Engineer: The target is methylmalonyl-CoA epimerase from Sulfolobales: METQNIDHIGVVVENIDKAIKFYTTMLGMKLVHREDLLDRGIKVAFLTGTHGETAVELLEPINHEDMNNTVAKFLKTKGPGLHHLAVKVENIEKSLKELESNGLQLVDKVPRPGARGHLVAFIHPKSVMGVLLELVQPHE

The starting binder is a nanobody: QLQLVESGGGLVQAGGSLRLSCTASGSTGSMGWFRQGPGKEREFVAYINWSGSYTYYADSVKGRFTISRDNAKNTLYLQMNSLKSEDTAVYYCAAISISNEFRAVWGKGTRVTVSS

The predicted pose of the binder on its target:
């Protein structure tokens, strides 16, 4: 397995529109993508610095009271804050098989569609020294 | 503004079937079904992308429910088979509005009651 780049850092927020305004007006970042993910029950926004590449992914639950939603539960129990680290990989299926064969605990054994049309999969924080890790394979 | 209208809800005995429909007033991105049971929060049921090439289901409905769409009619369907009392809920259609920054738009819901 080879990590090509840090794709994004996920940050859970209480209000995505207010957070977008903060990151763009106070930190000079650019909003490059905004999407609601119905299957994950979240709103997401990707912001980059002026030179691009690594993004901040803001996450807000669509229903803040849905305790079956992991982002809503995170917000309720831990408050807003850093949620996950995402790394870019060339072949997510091959990477998942390799990590599992080395004994890492997968949250997602099969890649799923994520934001921006990318394929994604999460690795359990027990296997990543307490960090929720996401693998991202860009679409095309 | 994109508008969604659900239909097909009703009363059905356990083990029975219903087909829900949701007609959109225009083209949409991905679509999904959600439900809110008595005293519960709205929960995810099923999802379909624009082309229909990817679907995803909540574990509680896998194998019993089938989501589909007809893009020529701007219509989303939910075929619900082997219904159980815990499927009793108001069912909501959701769609992504590409023209409105990929924001979700919601229907007003259709009620499904499963009697034992």
């Amino acid at each position: 397995m080879e990590t090509q780049n840090i794709d994004h850092i996920g940050v859970v927020v209480e209000n995505i529109d207010k957070a977008i305004k903060f990151y763009t007006t106070m930190l000079g970042m650019k909003l490059v993508h905004r999407e609601d993910l119905l299957d994950r029950g979240i709103k997401v926004a990707f912001l980059t610095g002026t030179h691009g590449e690594t993004a901040v992914e803001l996450l807000e639950p669509i229903n803040h009271e849905d305790m079956n939603n992991t982002v809503a539960k995170f917000l309720k129990t831990k408050g807003p804050g850093l949620h996950h680290l995402a790394v870019k990989v060339e072949n997510i299926e091959k990477s998942l098989k390799e990590l599992e064969s080395n004994g890492l605990q997968l949250v997602d054994k099969v890649p799923r569609p994520g934001a921006r049309g990318h394929l994604v999969a999460f690795i359990h924080p027990k296997s990543v020294m307490g960090v929720l890790l996401e693998l991202v394979q860009p679409h095309e | 503004q994109l508008q969604l209208v659900e239909s097909g809800g009703g009363l059905v005995q356990a083990g029975g079937s219903l087909r829900l429909s949701c007609t959109a007033s225009g083209s949409t991105g991905s679509m999904g079904w959600f439900r809110q049971g008595p005293g519960k929060e709205r929960e995810f049921v099923a999802y379909i992308n624009w082309s229909g090439s990817y679907t995803y289901y909540a574990d509680s409905v896998k194998g019993r429910f089938t989501i589909s769409r007809d893009n020529a009619k701007n219509t989303l369907y939910l075929q619900m088979n082997s219904l159980k009392s815990e499927d009793t809920a108001v069912y909501y259609c959701a769609a992504i509005s590409i023209s409105n920054e990929f924001r979700a738009v919601w229907g007003k819901g259709t009620r499904v009651t499963v009697s034992s």

How does it sit on the target?

Analyst: Every structure and outcome here is a model's prediction, not an experimental measurement. Numbering runs sequentially along each chain, without an antibody scheme.

Binder F34, F44, Y47, A94 and I96 gather around the target's helical L38, with F44 and Y47 also touching D39. In the binder's CDR3 loop, F102 and A104 make backbone hydrogen bonds to target D36, on a strand, while R103 pairs with target D17. Elsewhere, binder Y54 and Y56 rest against target P113 and R112, respectively, and binder E41 meets a target loop at N63 and E65. Each mutant is compared with the parent, the best design so far.

Engineer: Does R to H at position 103 improve predicted affinity? The arginine forms a salt bridge with target D17 but lies near the target's positive R34.

Analyst: No, predicted affinity drops sharply, and the mutant has no reliable pose. Histidine is shorter and mostly neutral, so it probably cannot maintain the salt bridge.

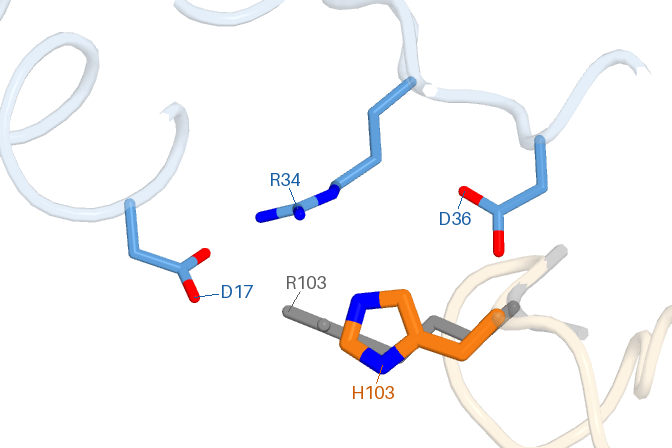
R to H at position 103 beside target D17, R34 and D36, with the old side chain gray, the new one orange and target residues blue. Here and below, any dashes link polar atoms that lie close in one sampled model; the description keeps to bonds found in a majority of the models.

Engineer: Binder E101 only grazes target R34. Is predicted binding up, down or flat with E to Y at position 101?

Analyst: Far down, with no dependable placement on the target. So slight a contact does not explain the loss, though the negative charge may help near R34.

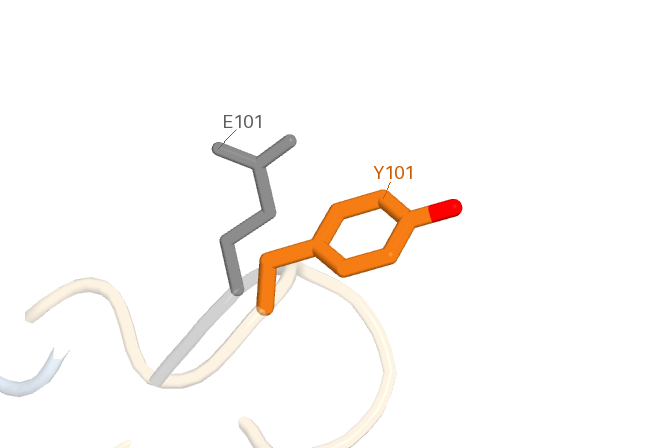
E to Y at position 101, laid onto the parent's pose, with no target residue close enough to draw.

Engineer: How does Y to F at position 47 affect recognition? The tyrosine lies against target L38 and D39.

Analyst: Predicted recognition improves, and this mutant becomes the parent. Phenylalanine keeps both contacts, while binder R42 gains a backbone hydrogen bond to target N63 and binder E101 settles against target R34. The ring apparently does the work, and shedding the hydroxyl may suit the greasy surroundings of L38.

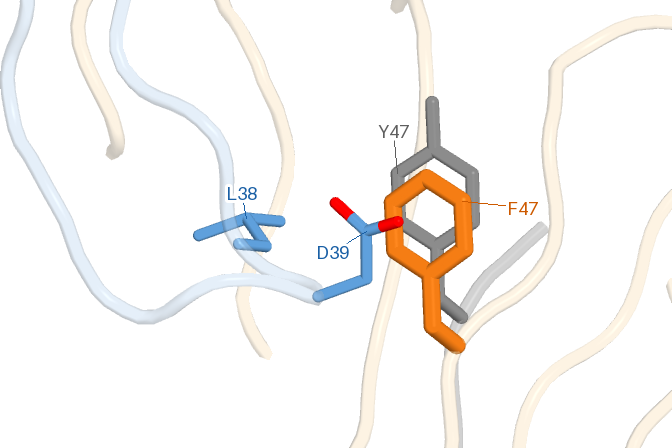
Y to F at position 47, with target L38 and D39.

Engineer: Predict the consequence for engagement of F to N at position 47, where the ring touches target L38 and D39.

Analyst: Much weaker engagement is expected, and no convincing pose emerges. Small, polar asparagine probably cannot cover the leucine as either aromatic ring does.

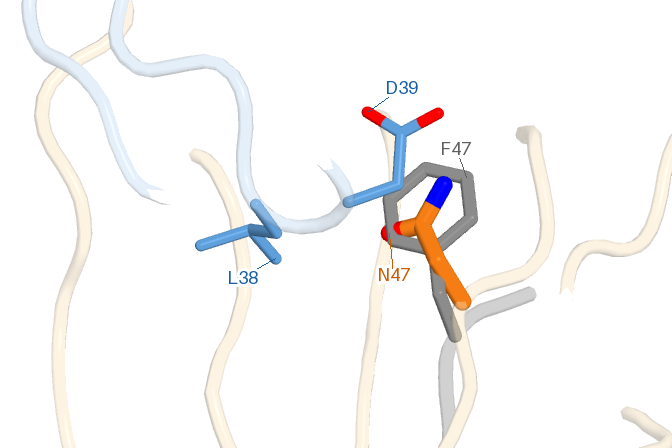
F to N at position 47, with target L38 and D39.

Engineer: Binder A94 also touches target L38. What happens to binding with A to L at position 94?

Analyst: It is predicted to fall steeply, leaving the binder's placement uncertain. Alanine seems to fit a tight space, where a larger side chain would crowd L38.

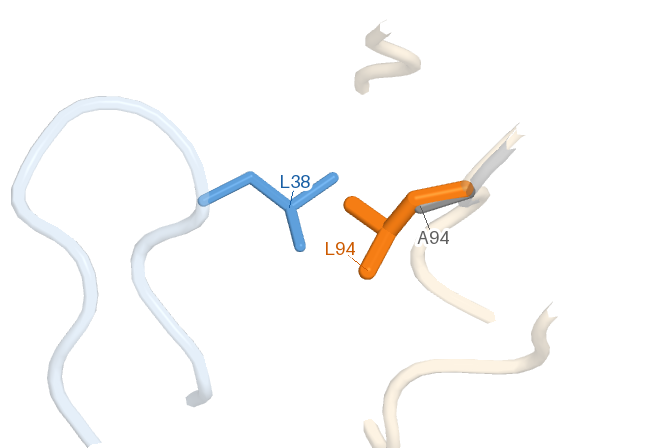
A to L at position 94, laid onto the parent's pose, with target L38.

Engineer: Does binding survive F to R at position 102 intact? The parent's phenylalanine touches target H33 and E35, and its backbone bonds to that of D36.

Analyst: Yes, and predicted binding improves greatly, so this replacement joins F47 in the parent. Arginine keeps the backbone bond and the E35 contact but leaves H33. Target N63 now hydrogen bonds to binder E41 instead of the R42 backbone. A positive side chain plausibly suits the target's acidic E35 and D36, although no salt bridge appears.

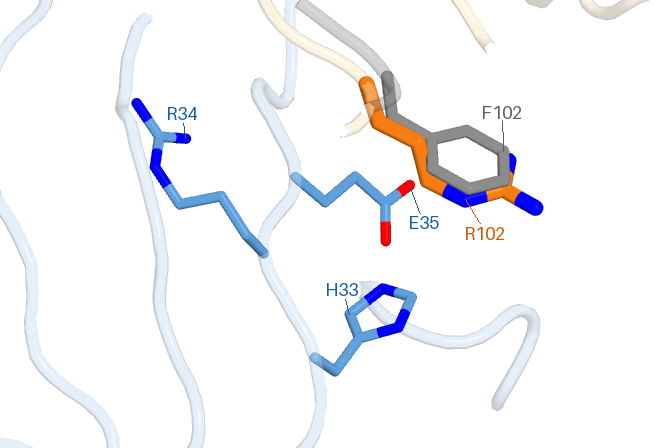
F to R at position 102, with target H33, R34 and E35.

Engineer: In this parent, Y54 hydrogen bonds to target R112 and rests on P113. Does Y to I at position 54 raise predicted affinity?

Analyst: No, modelled affinity drops a long way. Isoleucine still touches P113, but its side chain cannot hydrogen bond to R112. Losing that bond, along with the flat ring, is the likely cost.

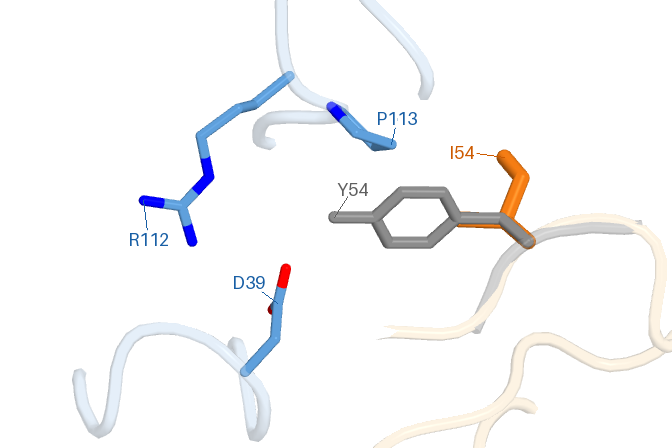
Y to I at position 54, with target D39, R112 and P113.

Engineer: Up, down or flat for Y to M at position 56? That tyrosine leans on target R112.

Analyst: Predicted binding is down. Methionine touches target D39 instead, and binder Y54 loses its hydrogen bond to R112. Target N63 also switches from binder E41 to the R42 backbone. The ring at 56 may hold R112 where Y54 can reach it.

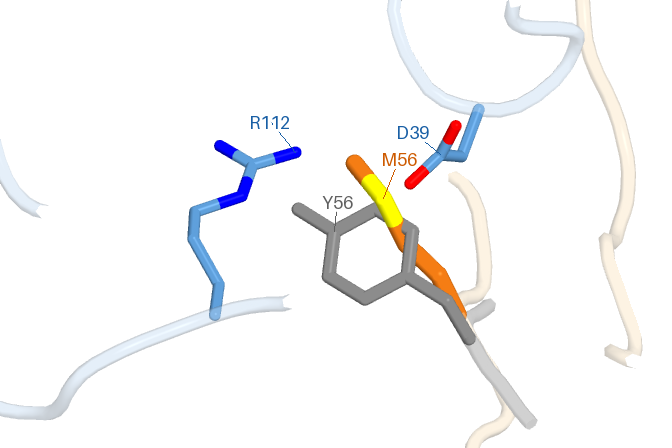
Y to M at position 56, with target D39 and R112.

Engineer: Help me understand how Y to T at position 54 affects recognition, given the tyrosine's contacts with target R112 and P113.

Analyst: Predicted recognition suffers badly. Threonine retains the P113 contact, but the bond to R112 disappears, as does the one between binder E41 and target N63. A hydroxyl alone seems insufficient, and both threonine and isoleucine probably lack the necessary reach.

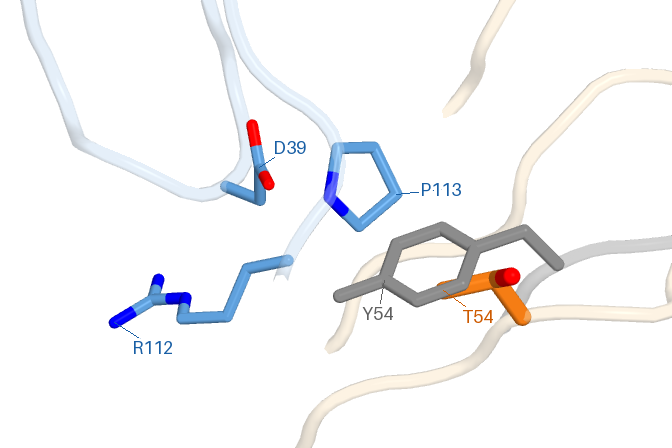
Y to T at position 54, with target D39, R112 and P113.

Engineer: Binder R102 lies against target E35 and pairs backbones with D36. What does R to Y at position 102 mean for engagement?

Analyst: Weaker engagement is predicted. Tyrosine keeps those contacts and adds target H33, while target N63 trades binder E41 for the R42 backbone. This mirrors phenylalanine, suggesting that positive charge is worth more here than additional aromatic contact.

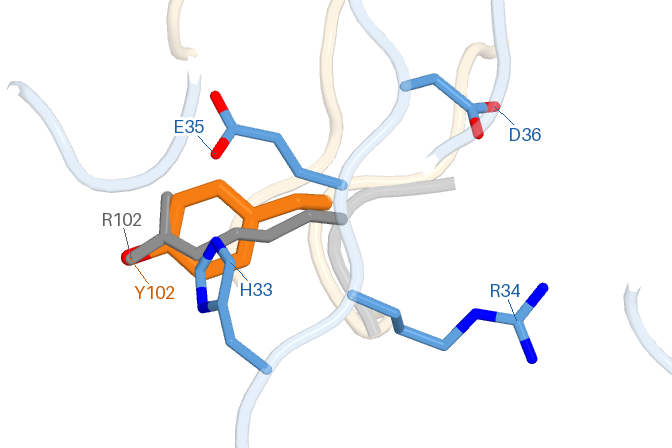
R to Y at position 102, with target H33, R34, E35 and D36.

Engineer: What happens to binding with R to I at position 103? The parent's arginine bridges to target D17 and lies against R34 despite their like charges.

Analyst: Computed binding goes down heavily, with no trustworthy pose. Isoleucine removes any repulsion from R34 but cannot pair with D17. As with histidine, the lost salt bridge probably outweighs that relief.

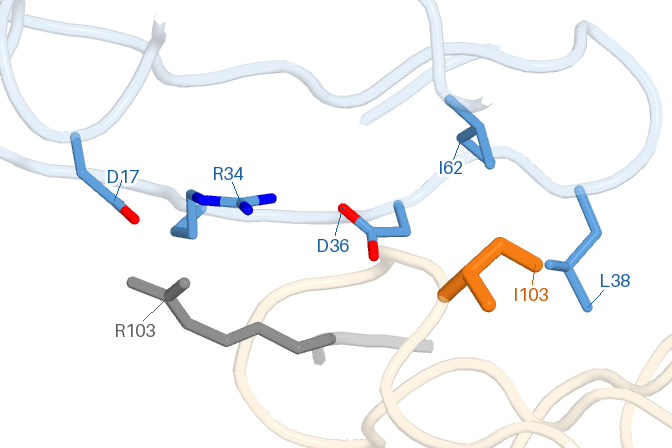
R to I at position 103, laid onto the parent's pose, with target D17, R34, D36, L38 and I62.

Engineer: Binder A104 touches target D36 and bonds to it through the backbone. Does binding survive A to Q at position 104?

Analyst: No, it is predicted to weaken severely, and the complex is poorly defined. Glutamine offers the same backbone groups, so its bulk presumably keeps the loop from approaching D36.

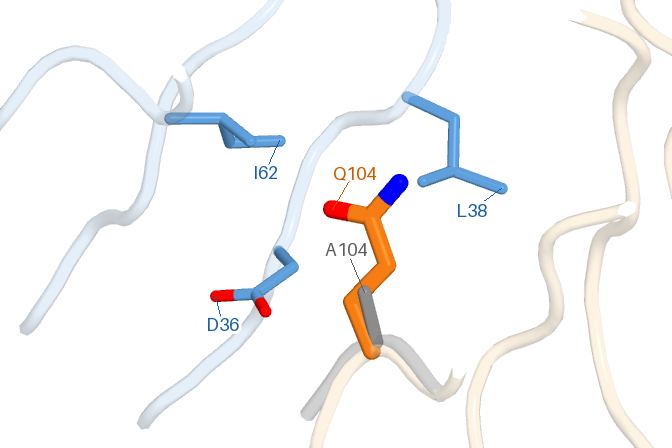
A to Q at position 104, laid onto the parent's pose, with target D36, L38 and I62.

Engineer: Binder G32 just brushes target L38. Does G to I at position 32 improve predicted affinity?

Analyst: No, predicted affinity falls sharply, without a credible bound arrangement. Glycine may leave room for L38 and the surrounding binder rings, space that a branched side chain would occupy.

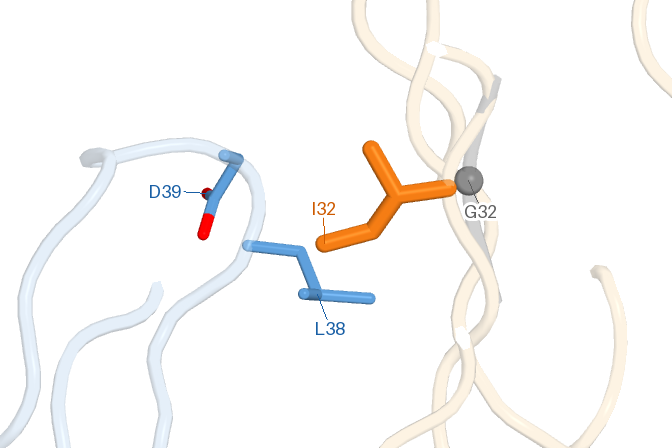
G to I at position 32, laid onto the parent's pose, with target L38 and D39.

Engineer: Up, down or flat for A to F at position 95? The alanine has only marginal contact with target L38.

Analyst: Predicted binding is far down, and no pose is secure. The contacts alone do not say why, but a large ring could distort the base of CDR3, between two residues that touch L38.

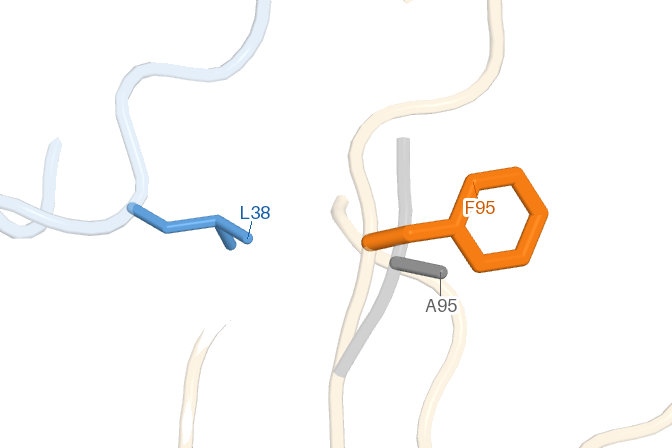
A to F at position 95, laid onto the parent's pose, with target L38.

Engineer: How does recognition respond to Y to K at position 56, where the ring meets target R112?

Analyst: Modelled recognition suffers. Lysine hydrogen bonds to the backbone of target D39, but the R112 contact goes, along with binder Y54's bond to R112. Target N63 again exchanges binder E41 for the R42 backbone. As with methionine, reaching D39 apparently does not compensate for leaving R112.

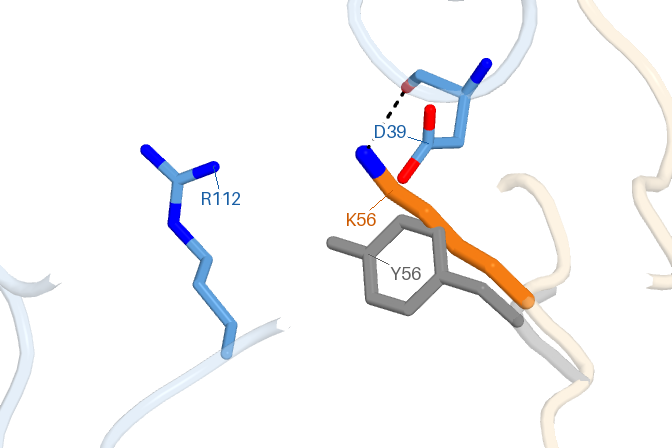
Y to K at position 56, with target D39 and R112.

Engineer: Which design comes out best overall?

Analyst: The one carrying Y to F at position 47 and F to R at position 102. It is predicted to bind far better than the start, with moderate confidence in its interface: QLQLVESGGGLVQAGGSLRLSCTASGSTGSMGWFRQGPGKEREFVAFINWSGSYTYYADSVKGRFTISRDNAKNTLYLQMNSLKSEDTAVYYCAAISISNERRAVWGKGTRVTVSS

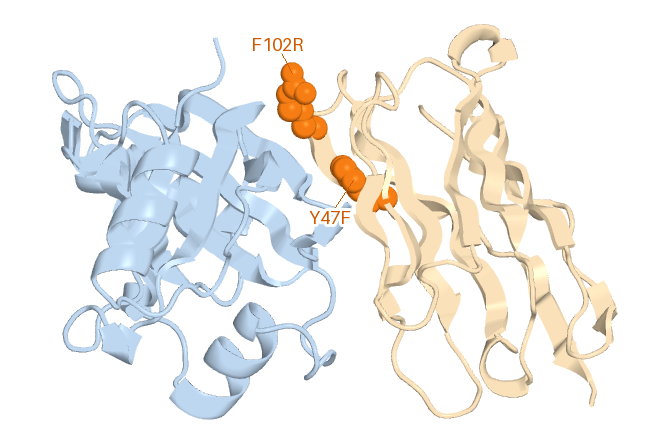
The final complex, with the target pale blue, the binder pale orange and the changed side chains, F47 and R102, as orange spheres.

Engineer: What does this target want from a binder?

Analyst: The predictions favor a hydrophobic pocket around target L38, built from binder F34, F44, F47, A94 and I96, with phenylalanine preferred to tyrosine or asparagine at 47. They favor backbone hydrogen bonds from binder positions 102 and 104 to target D36, arginine at 102 beside target E35, and arginine at 103 to pair with target D17. Tyrosines at binder positions 54 and 56 best suit target R112 and P113 among the residues tried.

They argue against bulky replacements for binder G32, A94, A95 and A104, against tyrosine in place of binder E101, and against giving up the charge at 103 or the rings at 47, 54 and 56. Around this pocket, the small residues appear to matter as much as the large ones.